# Mutating a minibinder against a HEAT repeat protein

The target is a HEAT repeat domain-containing protein from Pseudomonadota.

Target sequence: MNKIQLETPENIEQLKKDAGNKASYKCRFEAVEVLGGFQCQQSTDILFRLMINDKVYAVQELAFRKLQAFGEDVKLPKKKKGHLVKDINKVLGKVRNSLPDNFSSAEFNDKFQTMYPIEHDIYSFEKRNNFDKWVSDVLKSLPKK

Starting binder sequence: MEEILRILRYLRSIVERIQDVLFGRMRELQRAEESEENDREFDFLFRIADEADDIEDFLIQQIRRVREIIENQ

Co-folded model of the target and the binder:
Amino acid sequence: MNKIQLETPENIEQLKKDAGNKASYKCRFEAVEVLGGFQCQQSTDILFRLMINDKVYAVQELAFRKLQAFGEDVKLPKKKKGHLVKDINKVLGKVRNSLPDNFSSAEFNDKFQTMYPIEHDIYSFEKRNNFDKWVSDVLKSLPKK
Amino acid sequence: MEEILRILRYLRSIVERIQDVLFGRMRELQRAEESEENDREFDFLFRIADEADDIEDFLIQQIRRVREIIENQ
Repeated sequence: MNKIQLETPENIEQLKKDAGNKASYKCRFEAVEVLGGFQCQQSTDILFRLMINDKVYAVQELAFRKLQAFGEDVKLPKKKKGHLVKDINKVLGKVRNSLPDNFSSAEFNDKFQTMYPIEHDIYSFEKRNNFDKWVSDVLKSLPKK
Repeated sequence: MEEILRILRYLRSIVERIQDVLFGRMRELQRAEESEENDREFDFLFRIADEADDIEDFLIQQIRRVREIIENQ
């Protein structure tokens, strides 16, 4: 997509919903790609909010690049480290405590996504291929259930 | 549980209005001439916007949980 249109897209309400989908950074990222093709007030407002507030850096950076392509004089905030989700270790402990003692990594991942979809989305991006190792390391450091 | 759901949705709408105001002002500050005063205001609003987003996340989660309880009655 290398053309920027000035009209509001007909599906702007669906794009707004997709851009606000806190359970899927991939959905938000795809929405940002489309919104970046339509230089209008609603796209600009959505992109600016994602650039500032989204907890997945890839979404923030893409929103920033789209705003720059619109000619906006914007500044990407510094990447936050160590504070993605408050008390994430407690969240992982609660997921563990909801499972039988012999749970698999797959069972944990499914339960985590079900119980805490927003937190799961954030860390599925942040940890990516290291997700299972990260979970294992945190759970070893917590008190037993 | 229906009343709790209605109240949670109302609270979420209030948070969204606060966010609209915060982002509107933050965008004005990015367009403005750089100054120590403007940078301090932006940093203050940025922290508030970050906390508002955490509150919205909490409300989204509670709305989902309450809806699931209602649907399983």

All structures and binding effects here are computed, not measured.

1. Binder D53, in helix 2, forms salt bridges with target K22 and K55 and rests against target N53. Does predicted binding survive D53N intact? Result: Yes, essentially intact, and the starting design remains the parent. The asparagine hydrogen-bonds to K22 and still touches target N53, suggesting that a neutral polar group can substitute for this charge.

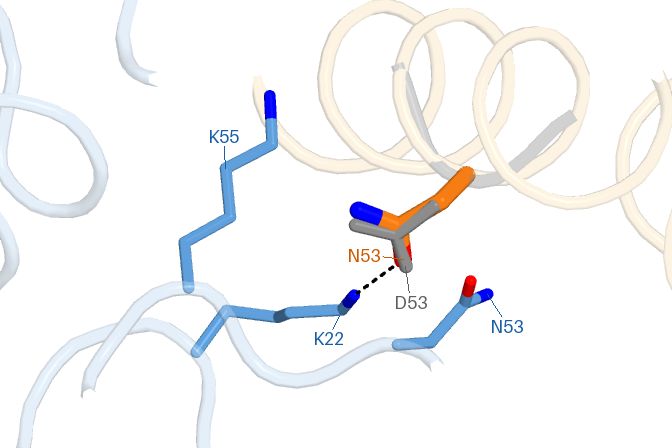
D53N beside target K22, N53 and K55, with the old side chain gray, the new one orange and target residues blue. Here and below, any dashes link polar atoms that lie close in one sampled model; the text counts only contacts that most of the models share.

2. In binder helix 2, E51 has no stable partner, while R64 hydrogen-bonds to the backbone of target T114 and touches P117. If we introduce E51Q/R64A, should we expect improvement? Result: No, expect a large decline, so the parent stays. The variant cannot be reliably placed on the target. Losing the arginine's contacts may contribute, but neither mutation is tested alone.

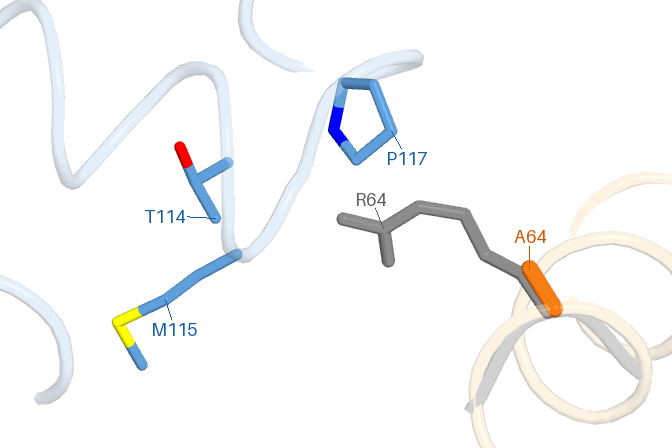
R64A, overlaid on the parent's pose, near target T114, M115 and P117.

3. In binder helix 1, F23 lies against target F48, R49, I52 and N53. Binder R27 touches target T44 and F48 and pairs with D45 and E72. Is the predicted effect of F23I/R27Y on affinity enhancing, neutral or detrimental? Result: Neutral, and neither mutation is kept. Isoleucine retains the packing except at N53. Tyrosine covers T44, F48 and E72 and hydrogen-bonds to E72, perhaps offsetting the lost salt bridges.

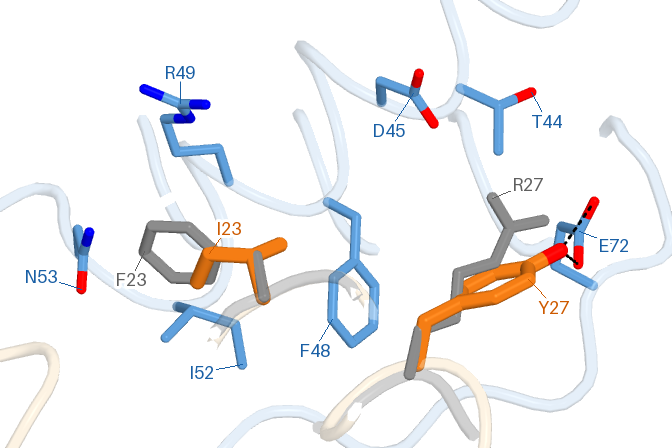
F23I/R27Y with target T44, D45, F48, R49, I52, N53 and E72.

4. Binder F23 covers the patch around target F48, and binder D57, in helix 2, bridges target K22 and K55 and touches I118. Is F23I/D57P modelled as affinity-enhancing, affinity-reducing or affinity-neutral? Result: Strongly affinity-reducing in the model, and discarded. No dependable complex emerges. Since F23I is tolerated in variant 3, proline is the likelier cause: it removes a charge and tends to break helices.

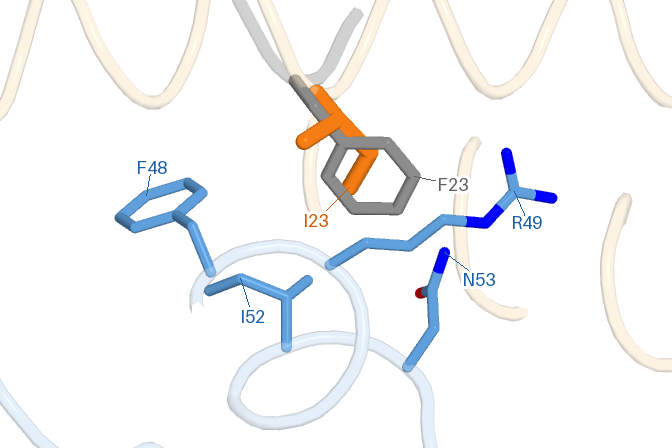
F23I beside target F48, R49, I52 and N53.

5. In binder helix 2, I60 touches target K22, and Q61 grazes target M115, Y116 and P117. Is I60V/Q61N likely to gain or lose affinity? Result: Likely to gain, and it becomes the parent. Valine contacts both K22 and I118 on the target, while asparagine brushes P117, I118 and E119. Shorter side chains may seat the helix better, though their separate contributions are unknown.

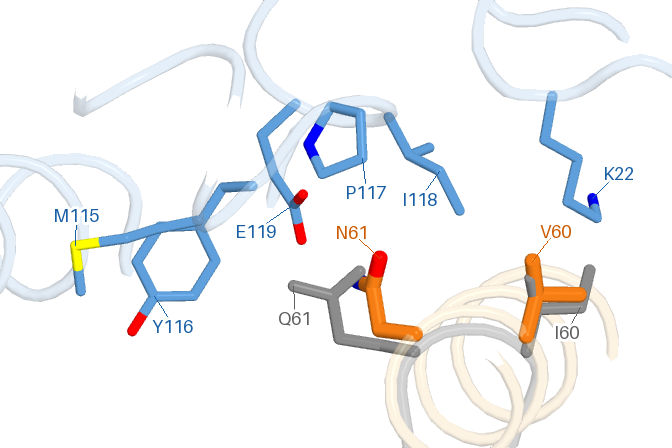
I60V/Q61N with target K22 and the stretch from M115 to E119.

6. Binder F23 and R27 both lie on target F48, with R27 also pairing with D45 and E72. In binder helix 2, F42 grazes target I52, and R64 hydrogen-bonds to the target backbone at T114 and M115. Does predicted binding survive F23L/R27T/F42H/R64E intact? Result: No, it is predicted to weaken sharply, and the parent stays. The bound arrangement is uncertain. Reduced packing or the charge reversal could be responsible, but the mutations cannot be separated.

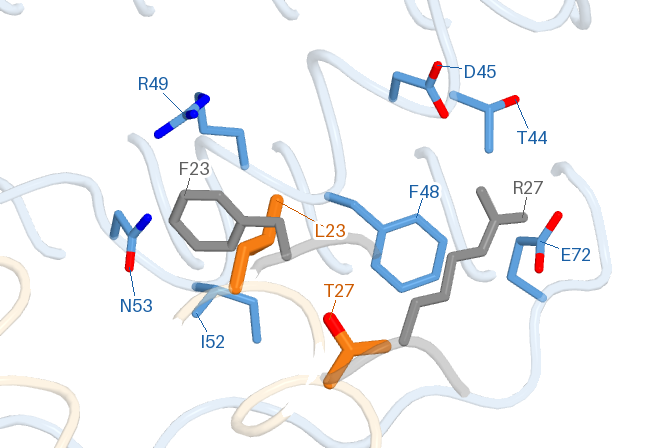
F23L/R27T near target T44, D45, F48, R49, I52 and E72.

7. Binder R27 lies across target T44 and F48 and forms salt bridges with D45 and E72. If we introduce R27F, should we expect improvement? Result: Yes, improvement is expected, and the mutation is kept. Phenylalanine packs against T44, F48 and E72, so nonpolar coverage seems worth more here than the salt bridges. Tyrosine's lack of benefit in variant 3 could reflect its hydroxyl or the accompanying F23I.

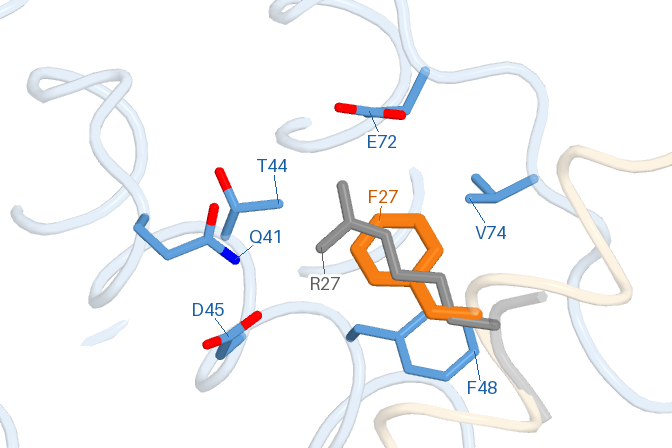
R27F among target Q41, T44, D45, F48, E72 and V74.

8. Binder F27 covers target T44, F48 and E72. Binder E34, in the loop, and D50, in helix 2, pair with target K75 and K80 respectively, while binder N61 skims target P117 to E119. Is the predicted effect of F27M/E34H/D50E/N61K enhancing, neutral or detrimental? Result: Highly detrimental, so the variant is dropped. With no trustworthy complex to inspect, losing the aromatic ring and the loop's acid are only possible explanations.

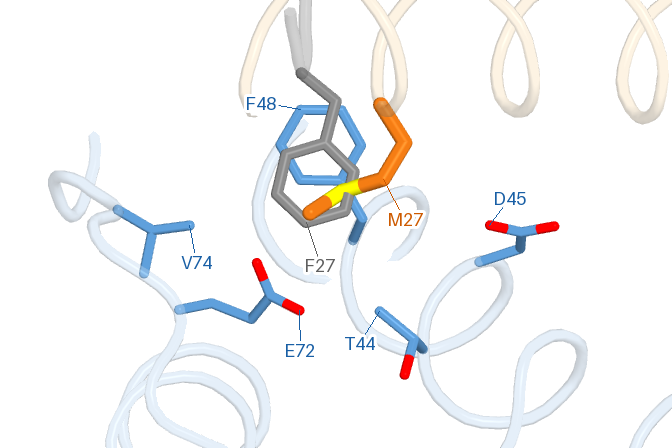
F27M with target T44, D45, F48, E72 and V74.

9. Binder F23 and M26, in helix 1, both contact target F48. In binder helix 2, E56 pairs with target K22 and R49, and N61 lightly touches target P117 to E119. Is F23L/M26V/E56Q/N61P modelled as affinity-enhancing, affinity-reducing or affinity-neutral? Result: A large reduction is predicted, and the parent stands. No binding mode is clear. Proline within a helix is a plausible cause, although the other mutations may contribute.

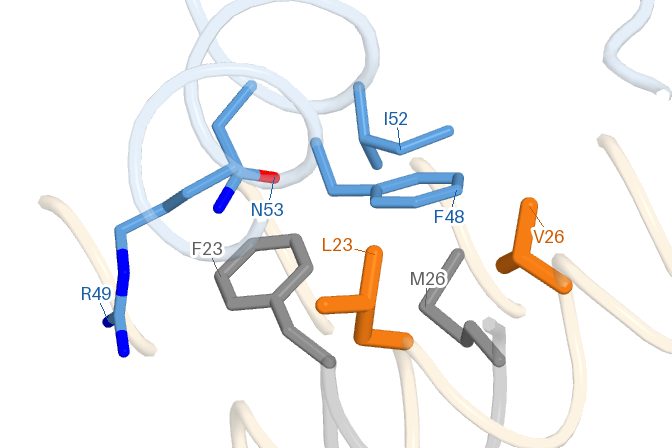
F23L/M26V beside target F48, R49, I52 and N53.

10. Binder R31, in helix 1, forms a salt bridge with target E72. Is R31M likely to gain or lose affinity? Result: Likely to lose a great deal, so it is rejected. The binder's placement becomes unreliable. Methionine cannot replace the charge pairing, which may matter especially now that binder position 27 no longer offers E72 an arginine.

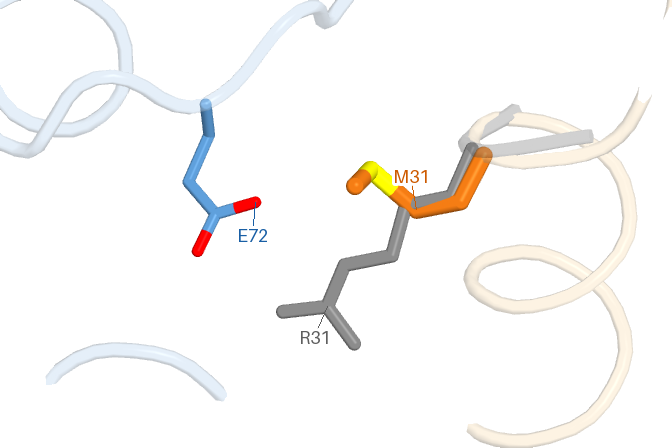
R31M, overlaid on the parent's pose, beside target E72.

11. In binder helix 2, R64 now only rests on target P117, and E68 has no consistent contact. Does predicted binding survive R64S/E68L intact? Result: Yes, and it is predicted to improve, giving a new parent. Serine keeps the P117 contact and hydrogen-bonds to the backbone of target T114, while leucine packs against that threonine. Either addition could explain the gain, and contacts also shift elsewhere.

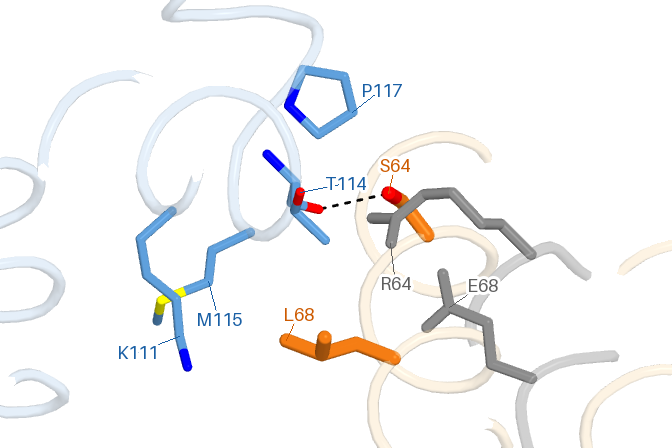
R64S/E68L with target K111, T114, M115 and P117.

12. Binder E56 leans on target K22 and forms a salt bridge with target R49. If we introduce E56D, should we expect improvement? Result: Yes, improvement is expected, and the mutation carries forward. The shorter acid pairs with K22, while binder E16, in helix 1, picks up R49. Giving these positive residues separate acidic partners probably helps.

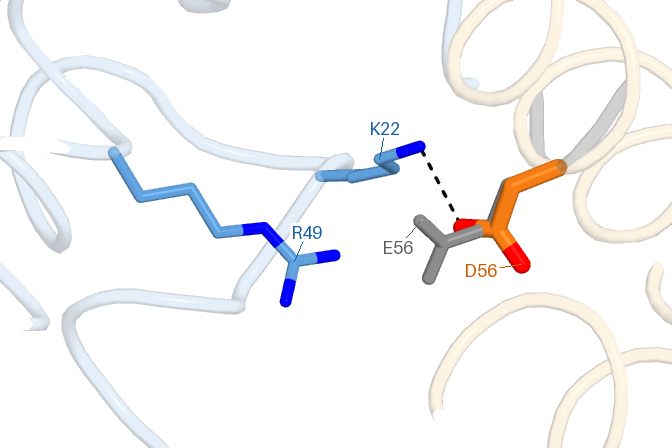
E56D with target K22 and R49.

13. Binder E16 and D50 pair with target R49 and K80 respectively. Binder F23 covers the patch around target F48, and binder A49, in helix 2, grazes target N53. Is the predicted effect of E16D/F23L/A49N/D50Q enhancing, neutral or detrimental? Result: Enhancing, and all are kept. On the binder, D16 retains its bridge, L23 contacts target F48, R49 and I52, N49 hydrogen-bonds to target N53, and Q50 has no lasting partner. The added hydrogen bond may help, but its effect is not isolated. F23L is tolerated here, so it probably does not explain variants 6 and 9 alone.

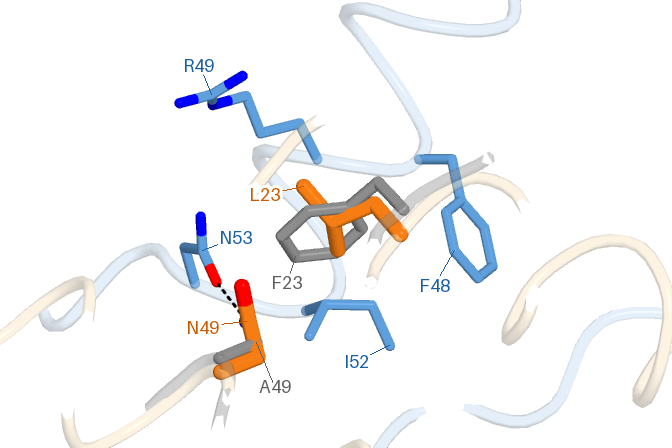
F23L/A49N beside target F48, R49, I52 and N53.

14. Binder D20, in helix 1, forms a salt bridge with target R49. Is D20E modelled as affinity-enhancing, affinity-reducing or affinity-neutral? Result: Affinity-neutral in the model, leaving the parent unchanged. Glutamate makes only glancing contact with R49. The lost bridge may cost little because binder D16 also pairs with that arginine.

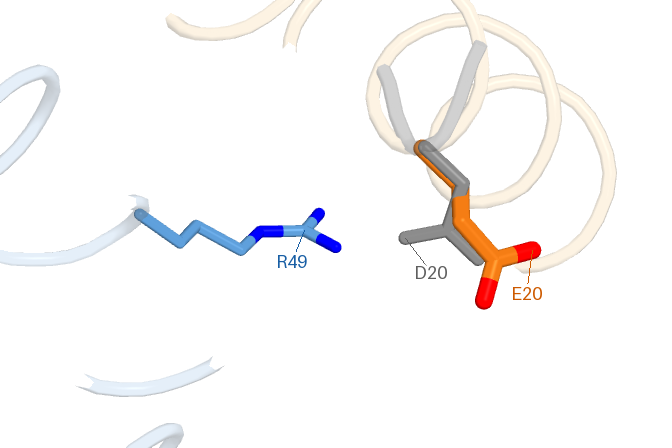
D20E next to target R49.

15. Binder D53 pairs with target K22 and K55, and binder D56 also pairs with K22. Is D53N/D56N likely to gain or lose affinity? Result: Likely neither; predicted affinity holds and the parent stays. Binder N53 hydrogen-bonds to K22, and binder N56 rests against it. Nearby binder acids D54 and D57 may supply enough charge for these lysines.

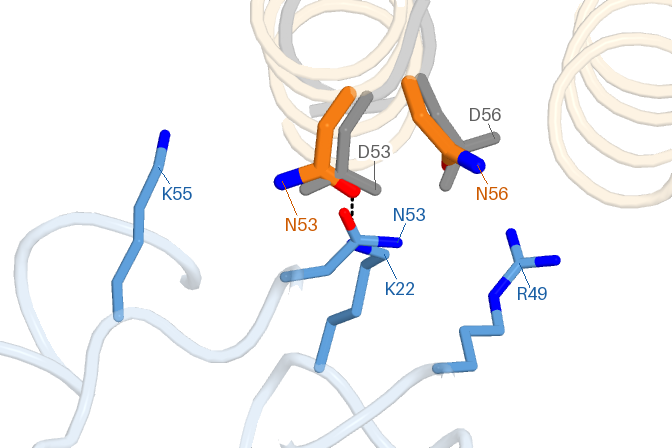
D53N/D56N with target K22, R49, N53 and K55.

16. Binder M26 contacts target F48 and I52, which binder F42 only brushes. Binder D57 bridges target K22 and K55, while binder N61 touches target P117 and hydrogen-bonds to E119 and the I118 backbone. Does predicted binding survive M26I/F42M/D57E/N61E intact? Result: No, it is predicted to weaken, and the parent is retained. On the binder, I26 loses target I52, M42 makes no stable contact, and E57 loses the bridge to K22. Binder E61 gives up the hydrogen bonds and puts negative charge near target E119. Repulsion and lost contacts probably share the blame.

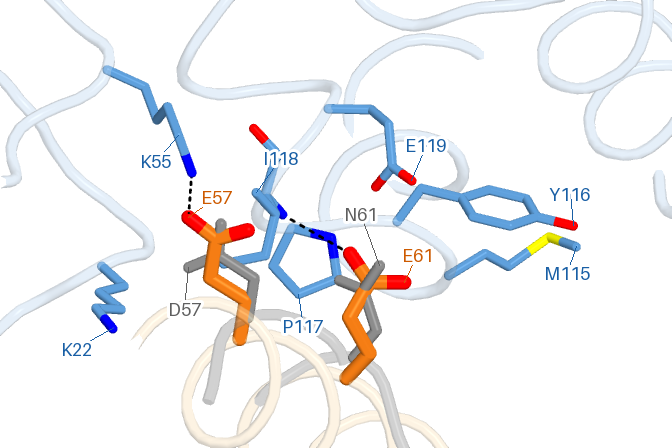
D57E/N61E with target K22, K55 and the stretch from M115 to E119.

The best design overall is variant 13, predicted to bind far better than the start. It carries E16D/F23L/R27F/A49N/D50Q/E56D/I60V/Q61N/R64S/E68L.

Final binder sequence: MEEILRILRYLRSIVDRIQDVLLGRMFELQRAEESEENDREFDFLFRINQEADDIDDFLVNQISRVRLIIENQ

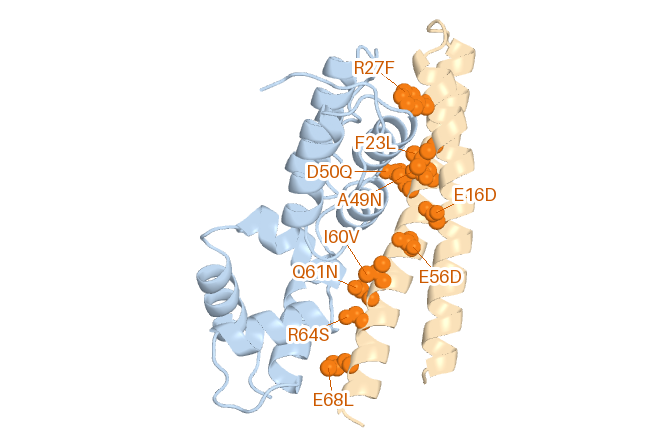
The final complex, with the target pale blue, the binder pale orange and side chains that differ from the start as orange spheres.

On binder helix 1, the predictions favor nonpolar side chains at 23, 26 and 27 over the patch formed by target T44, F48 and I52. Phenylalanine suits 27, while 23 accepts aromatic or branched residues. Charges flank this patch: binder R31 is especially important opposite target E72, and acids at 16 and 20 face target R49.

On helix 2, they favor acids facing target K22 and K55, with aspartate preferred to glutamate at 56, although 53 and 56 tolerate asparagine. Binder N49, V60, N61, S64 and L68 are supported as parts of combinations. They offer short hydrogen-bonding groups to target N53 and the T114 to E119 stretch, and nonpolar contact with target I118 and T114.

The predictions argue against replacing binder R31 with an uncharged residue such as methionine. Less directly, since these mutations never appear alone, they also argue against proline in helix 2 and an acid at 61 beside target E119.